# Side-chain changes in a minibinder for a MarR family regulator

The starting design was a 71-residue minibinder with three helices, laying its second helix across a DNA-binding MarR family transcriptional regulator from Actinomycetes.

Target: MSTGPRPASAAFLLMALGRRVREEVEGALKDEGIAMRHLSALGHLAPHPGLSYSELARRAGVTPQSMQSTLAALEARGAVARDTDPGRGRTAELHVTTEGARLRRVGTDIITGIDERLRARLDDATYGTLTEALSTLFREDP

Starting design: GGYGIADEVRELERQGNPDLEDIYNLMFWAILALDQLDRDDDDDDDDRRRRRADAERALALLAELARERAR

Backbone model:
Amino acid sequence: MSTGPRPASAAFLLMALGRRVREEVEGALKDEGIAMRHLSALGHLAPHPGLSYSELARRAGVTPQSMQSTLAALEARGAVARDTDPGRGRTAELHVTTEGARLRRVGTDIITGIDERLRARLDDATYGTLTEALSTLFREDP
Amino acid sequence: GGYGIADEVRELERQGNPDLEDIYNLMFWAILALDQLDRDDDDDDDDRRRRRADAERALALLAELARERAR
Repeated sequence: MSTGPRPASAAFLLMALGRRVREEVEGALKDEGIAMRHLSALGHLAPHPGLSYSELARRAGVTPQSMQSTLAALEARGAVARDTDPGRGRTAELHVTTEGARLRRVGTDIITGIDERLRARLDDATYGTLTEALSTLFREDP
Repeated sequence: GGYGIADEVRELERQGNPDLEDIYNLMFWAILALDQLDRDDDDDDDDRRRRRADAERALALLAELARERAR
């Protein structure tokens, strides 16, 4: 067998591991009743309270309808709330609540937990080498 | 183009020493934006290219910030 029993291709491994990590993240978010799009919306809104649906959608690179639907779901569960000054023109009146901040932390905790498991399986030095290699691959080259 | 995800990352960078929560939340955002582009079969090819370039640039910047934070 020319390839042996394990994949030798870095590209194949990245595809397979990326899918596994993504599924783990999405599953853990689903247990909280949210998806990645909810965390994305919270991430855009948290530093810029009061942005309109249109502005948030433009910043997120999604349609206004998609952003509106996501924000409505977050509002319904108390993760975003309207600003007390809604009549100040055309800007959005939304902000992230304490529950919204908790959901953002859930996202961070999921990632940190995955990283801890990776680190435990590889040891500290190998984990460091891996993250350096991955960061190098993401680096924009002028 | 207009304001995008990469601009949010640069703004986070200017605040100095961003925490991992902010970095990870922007990463979720950039990954989702790329997923949306893969599903969007719109006629506006220039806009799709701009949004893809923005999301890819954001990911590159975020990877550097995460590396620096982990030192």

Every structure and binding outcome here was computed, and none was measured.

At the center, the binder's F28 rested among the target's V25, M36, L39, G107 and I111, flanked by the binder's Y24 and W29. Binder residues E8, D22 and D35 formed salt bridges with the target's R59, R104 and R22, respectively, while helix 3 lay near the target's C-terminal end.

Each mutant was compared with the parent sequence, meaning the best design up to that point. Changes always refer to the binder.

## Y24M

Y24, on helix 2, lay against the target's T108 and I111. Y24M is worth a look because it impaired predicted binding. The mutant could not be placed reliably on the target. A flexible methionine probably covers this patch less well than a broad, rigid ring.

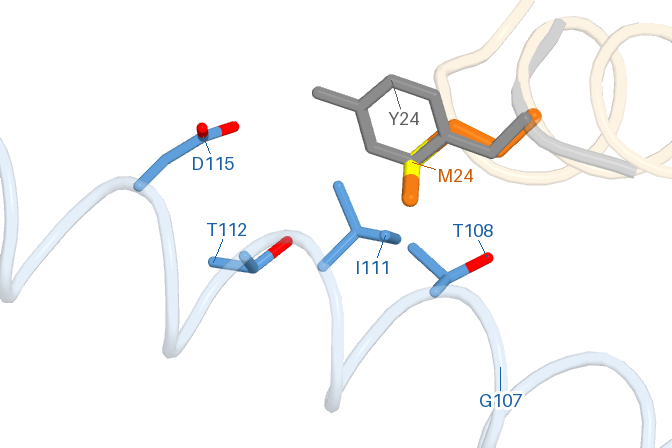
Y24M near the target's T108 and I111, with the old side chain in gray, the new one in orange and target residues in blue. These views use one predicted model apiece and draw its polar contacts as dashes; the text counts only contacts that most of the models share.

## Y3E+E21W+D22A

Y3, in the N-terminal loop, touched the target's R59. On helix 2, E21 met the target's R104 and R105, and D22 paired with R104. Changing all three left the modelled hold on the target far looser, with no trustworthy pose. Removing acids beside those arginines is a plausible cause, though losing the tyrosine may also have mattered.

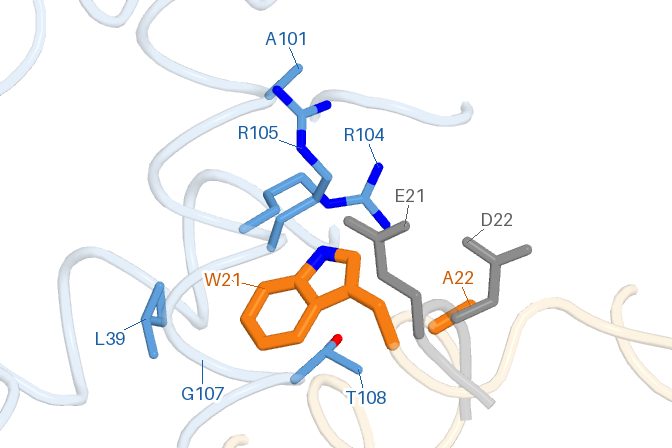
E21W and D22A with the target's R104, R105 and T108.

## L32Y+R39E+R50A

L32, on helix 2, leaned on the target's R37, while the binder's R39 and R50 had no lasting partners. Once these changes were made, the predicted interaction was about as strong as before. Y32 spread across the target's M36, R37, S40 and V62, but W29 lost touch with the target's A60, so gains and losses may have cancelled. The parent sequence stayed.

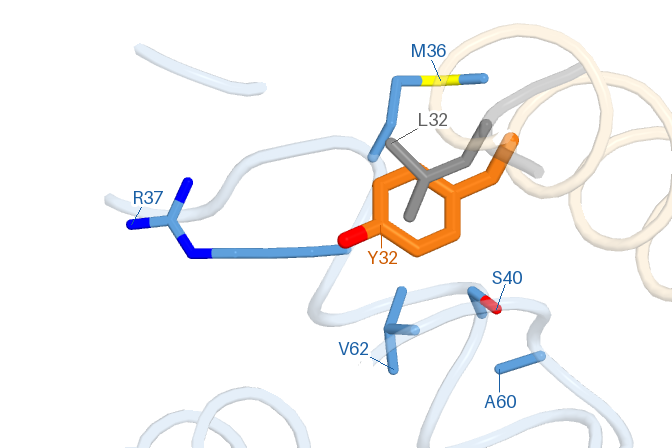
L32Y among the target's M36, R37, S40 and V62.

## W29A+A33V

W29 covered the target's S40, H44, R59 and A60, hydrogen bonding to H44 and the backbone of A60. One turn along helix 2, A33 grazed that same alanine. With both changes, predicted affinity rose, and this mutant became the parent sequence.

A29 still met the target's S40 and H44, and V33 brushed R59 and A60. The binder's E8 switched its hydrogen bond from the target's H48 to H44. Despite its many contacts, the tryptophan may have crowded the site, although valine's contribution cannot be separated out.

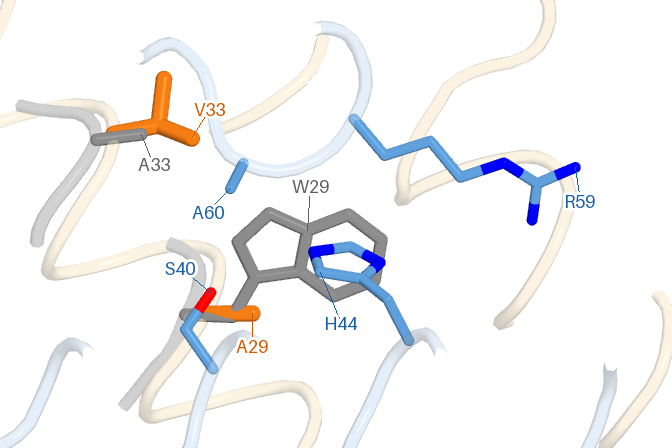
W29A and A33V beside the target's S40, H44, R59 and A60.

## N25W+L59W

N25, on helix 2, sat against the target's G43 and R104, and L59, on helix 3, skimmed its F138. Predicted affinity for the double tryptophan mutant dropped sharply, and no dependable pose emerged. A large ring might not fit so close to the target's helix at G43, but either change could have been responsible.

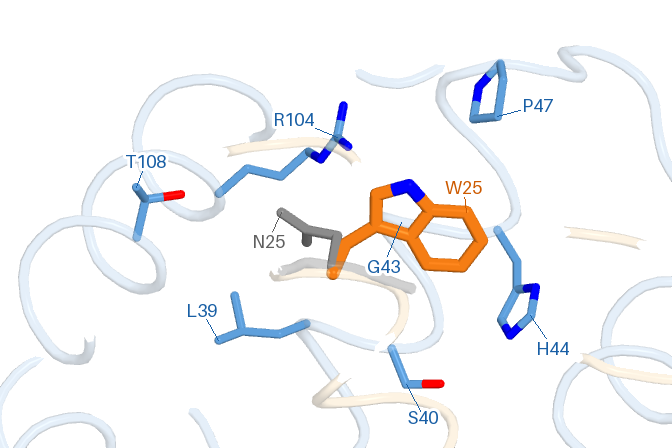
N25W with the target's G43, H44 and R104.

## D22G+Y24T+L26N+A60G

D22 paired with the target's R104, Y24 covered T108 and I111, and L26 grazed G43. The binder's A60 touched the target's F138. The computed result was much weaker binding, with no settled placement. The salt-bridging acid and the aromatic ring were both gone, and glycines can destabilize helices, so several causes were possible.

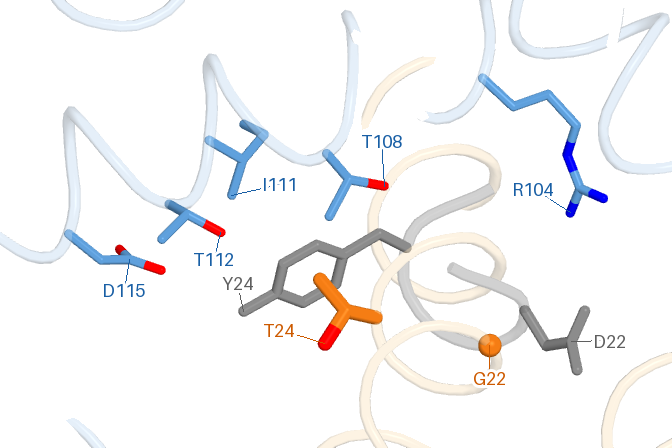
Y24T and D22G near the target's R104, T108 and I111.

## E8D+N17R+A29P+Q36R

E8, on helix 1, bonded to the target's H44 and R59, and loop residue N17 had no regular partner. A29 met the target's S40 and H44, while Q36 brushed G61 and V62. Together, the changes impaired predicted binding.

D8 turned to the target's H48, P29 touched G43 and H44, and R36 reached V62. The salt bridges from binder positions 8 and 22 disappeared, as did the contact between I31 and the target's M36. Proline, which lacks a backbone NH, may have distorted helix 2.

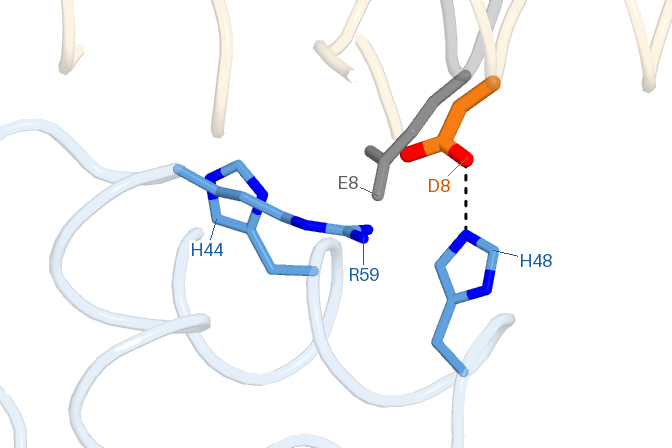
E8D with the target's H44, H48 and R59.

## E21D

E21, near the start of helix 2, rested against the target's R105 and T108. Shortening it to aspartate left the modelled hold far tighter, and E21D was carried forward.

D21 formed a salt bridge with the target's R105 and a hydrogen bond to T108, while its backbone bonded to R104. The binder's N25 also gained a hydrogen bond to R104. Since the charge was unchanged, geometry is the likely explanation: the shorter side chain seemed to put its carboxylate at a better distance from its partners.

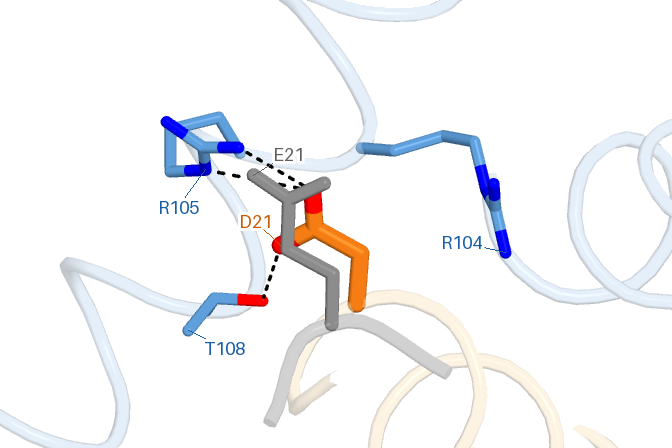
E21D beside the target's R104, R105 and T108.

## Y3P+E8D

Y3 lay against the target's R59, and E8 bonded to both R59 and H44. Once both were replaced, the predicted interaction was badly undermined. P3 only skimmed the target's E55 and R59, while D8 kept the salt bridge but lost the hydrogen bond. The binder's L12 also left the target's P47. The N-terminal region may have lost its footing without the ring and the longer acid.

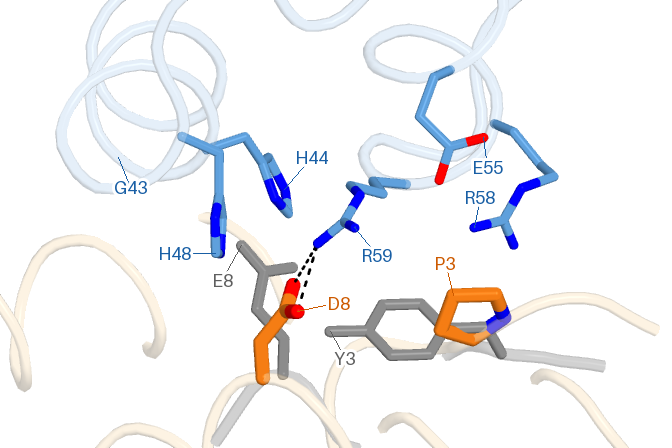
E8D and Y3P near the target's H44, E55 and R59.

## R51Y+E64Y

On helix 3, R51 and E64 made only glancing contact with the target's G61 and R139, respectively. With tyrosine at both positions, predicted affinity fell. Neither ring found a steady partner, and L32 lost contact with the target's M36. These small differences do not clearly explain the result.

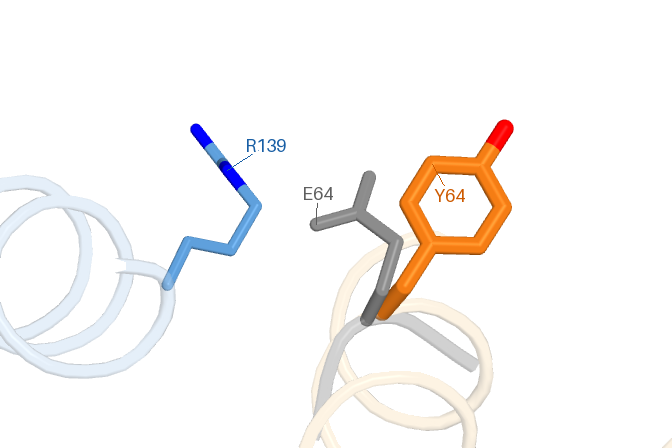
E64Y and the target's R139.

## E8D+L32D

E8 bonded to the target's H44 and R59, and L32 lay across M36 and R37. Predicted affinity for this mutant went down. D8 hydrogen bonded to the target's H48 but gave up the salt bridge, and D32 touched S40 without a hydrogen bond. The binder may have surrendered nonpolar contact and a charge pair for too little in return.

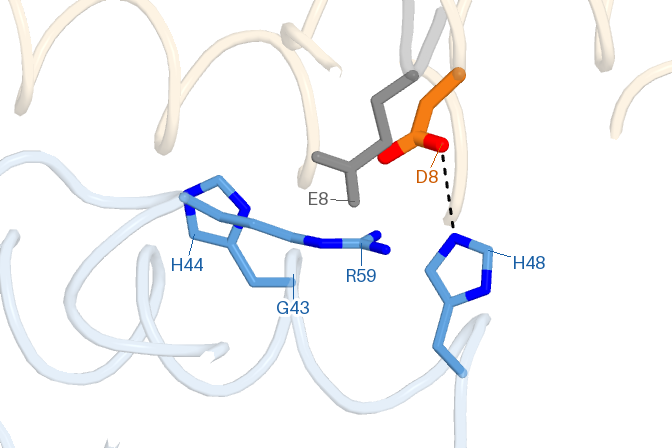
E8D among the target's G43, H44, H48 and R59.

## E8D+D21E+V33A

E8 engaged the target's H44 and R59, D21 bonded to R104, R105 and T108, and V33 brushed R59 and A60. Computed binding for the triple mutant was much weaker. D8 kept its bonds to both partners and A33 still grazed the target's A60, but E21 lost the polar bonds that aspartate had made. Given the effect of E21D alone, that reversal was probably the main cause.

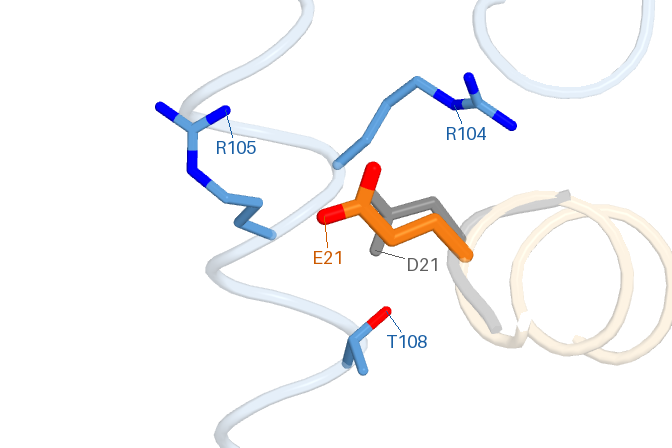
D21E with the target's R104, R105 and T108.

## E8H+L12A+Q36Y

On helix 1, E8 bonded to the target's H44 and R59, and L12 rested on P47. Q36, on helix 2, skimmed the target's G61. These changes severely impaired predicted binding, leaving the pose uncertain. Losing both the acid and the leucine could have unseated helix 1, though the added tyrosine cannot be ruled out.

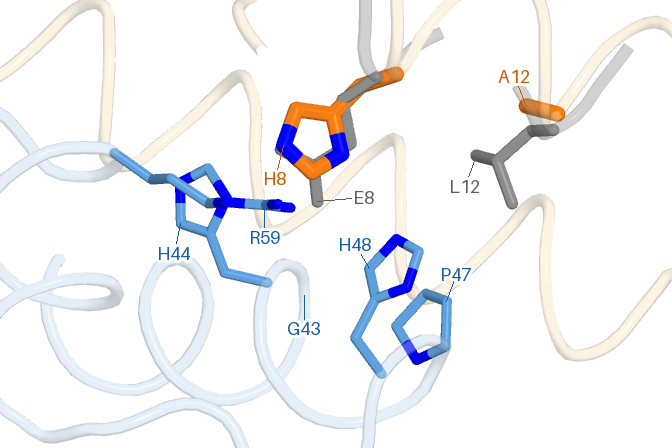
E8H and L12A laid onto the parent sequence's pose, near the target's H44, P47 and R59.

## E8D+N25G+L32D

E8 bonded to the target's H44 and R59, N25 touched G43 and hydrogen bonded to R104, and L32 covered M36 and R37. The three changes left the modelled hold tighter, making this the new parent sequence.

D8 moved to the target's H48, G25 lightly touched L39, G43 and R104, and D32 now hydrogen bonded to S40. Because E8D+L32D had fared worse against the same parent sequence, N25G made the difference in this combination. Glycine usually costs helix stability, but removing the side chain here may have let the helices settle together more comfortably.

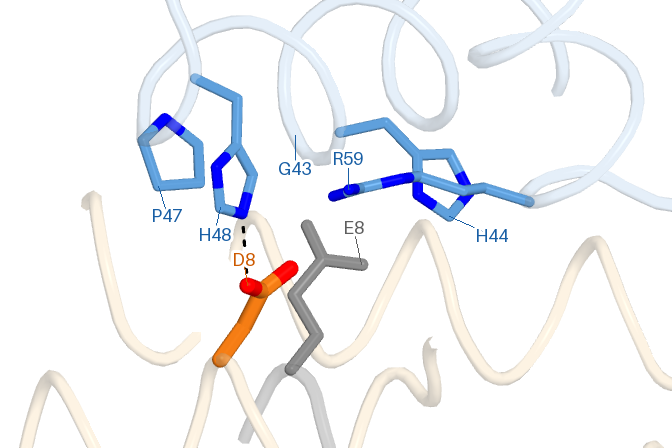
E8D near the target's H44, H48 and R59.

## G2P+Q36R+D41P+A66L

Q36 touched the target's V62. The binder's loop residues G2 and D41 had no consistent target contact, nor did A66 on helix 3. Once all four were changed, the predicted interaction was strengthened, and the set was kept.

R36 stayed against the target's V62, the other new residues remained off the interface, and M27 gained contact with the target's I111. Contacts explain little here. The prolines may have stiffened the loops, but no single change can take the credit.

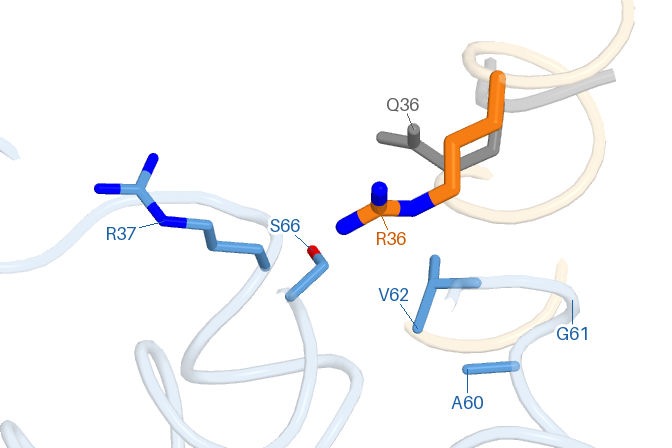
Q36R beside the target's A60, G61 and V62.

## D8E

D8 hydrogen bonded to the target's H48 and formed a salt bridge with R59. With glutamate restored, predicted affinity held roughly steady, so the parent sequence kept D8. E8 preserved the salt bridge and bonded to the target's H44 instead. In this background either acid seemed to serve, perhaps because each could reach the arginine and a histidine.

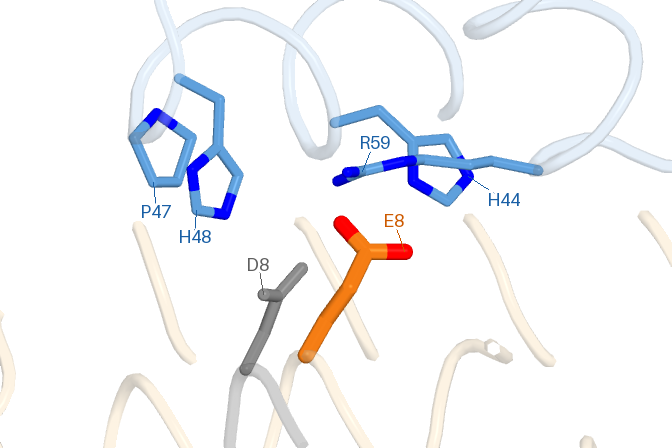
D8E with the target's H44, H48 and R59.

## A60S

The binder's A60, on helix 3, touched the target's E140. Predicted affinity for the serine mutant stayed about the same, and the change was not kept. S60 only brushed the target's F138 and D141. Its hydroxyl found no hydrogen bond there, suggesting that either small residue suits this edge.

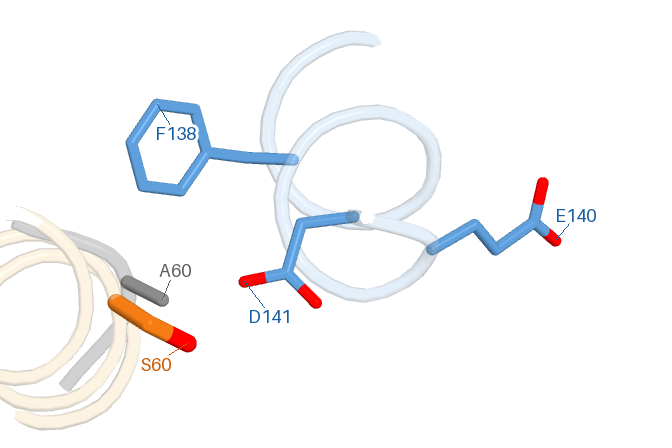
A60S near the target's F138, E140 and D141.

## D8W+L59A

D8 bonded to the target's H48 and R59, and the binder's L59 lay against the target's F138. Computed binding was weaker for this pair. W8 spread over the target's H44, H48, L51 and R59, and A59 still reached F138. The broader contact may not have repaid the lost salt bridge and hydrogen bond, although trimming the leucine could also have contributed.

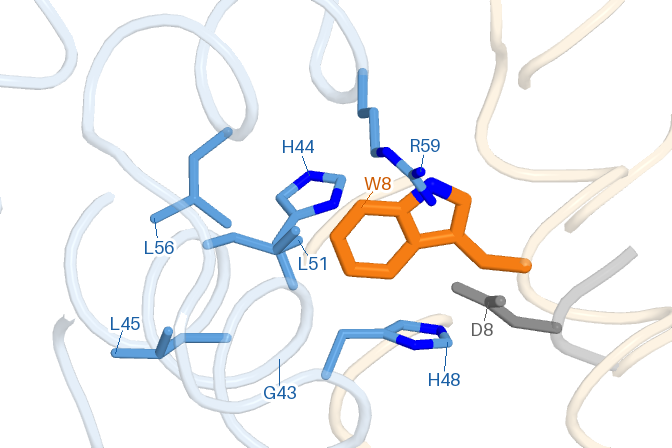
D8W among the target's H44, H48, L51 and R59.

## P2R+M27E+L59Y

P2 had no steady partner, M27 touched the target's I111, and L59 met its F138. The combination greatly impaired predicted binding. Neither R2 nor E27 held a target contact, and although Y59 stayed on the target's F138, the binder's A63 lost it. A charge beside the nonpolar isoleucine and crowding around the phenylalanine are both plausible reasons.

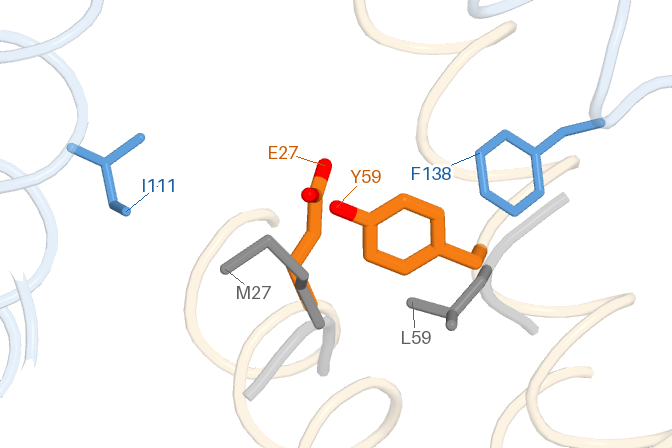
L59Y and M27E with the target's F138 and I111.

## The final design

The best design overall came from G2P+Q36R+D41P+A66L, added to the earlier W29A+A33V, E21D and E8D+N25G+L32D. Its predicted binding was far better than that of the starting design, and its interface was modelled with confidence.

Final design: GPYGIADDVRELERQGNPDLDDIYGLMFAAIDVLDRLDRDPDDDDDDRRRRRADAERALALLAELLRERAR

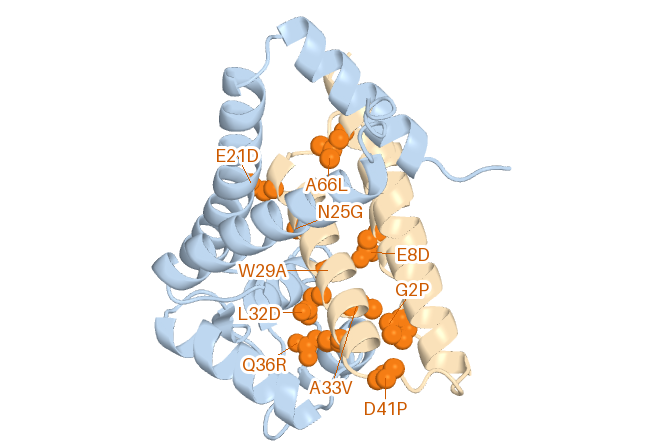
The whole final complex, with the target in pale blue, the binder in pale orange and side chains that differ from the start as orange spheres.

## What this target wants from a binder

The predictions favored a nonpolar center on helix 2, with Y24, M27, F28 and I31 covering the target's M36, L39, G107, T108 and I111. Tyrosine outperformed methionine at position 24. F28 and I31 were never changed, so their case rests on contacts alone.

Around that center, the models favored acids facing the target's arginines. The clearest preference was aspartate over glutamate at binder position 21, beside the target's R104, R105 and T108. D22 paired with the target's R104, D35 with R22, and either acid at position 8 with R59.

Where helix 2 passed the target's S40, G43 and H44, the predictions favored small residues: glycine at 25, alongside D8 and D32, and alanine at 29, alongside V33. On helix 3, L59 and A63 supplied nonpolar contact with the target's F138.

Predicted binding fell in mutants that removed the acids at 8, 21 or 22, put proline at 29, or added large rings at 25 or 59. These changes all came in combinations, so they are tentative things to avoid, as is adding bulk merely to touch more of the target.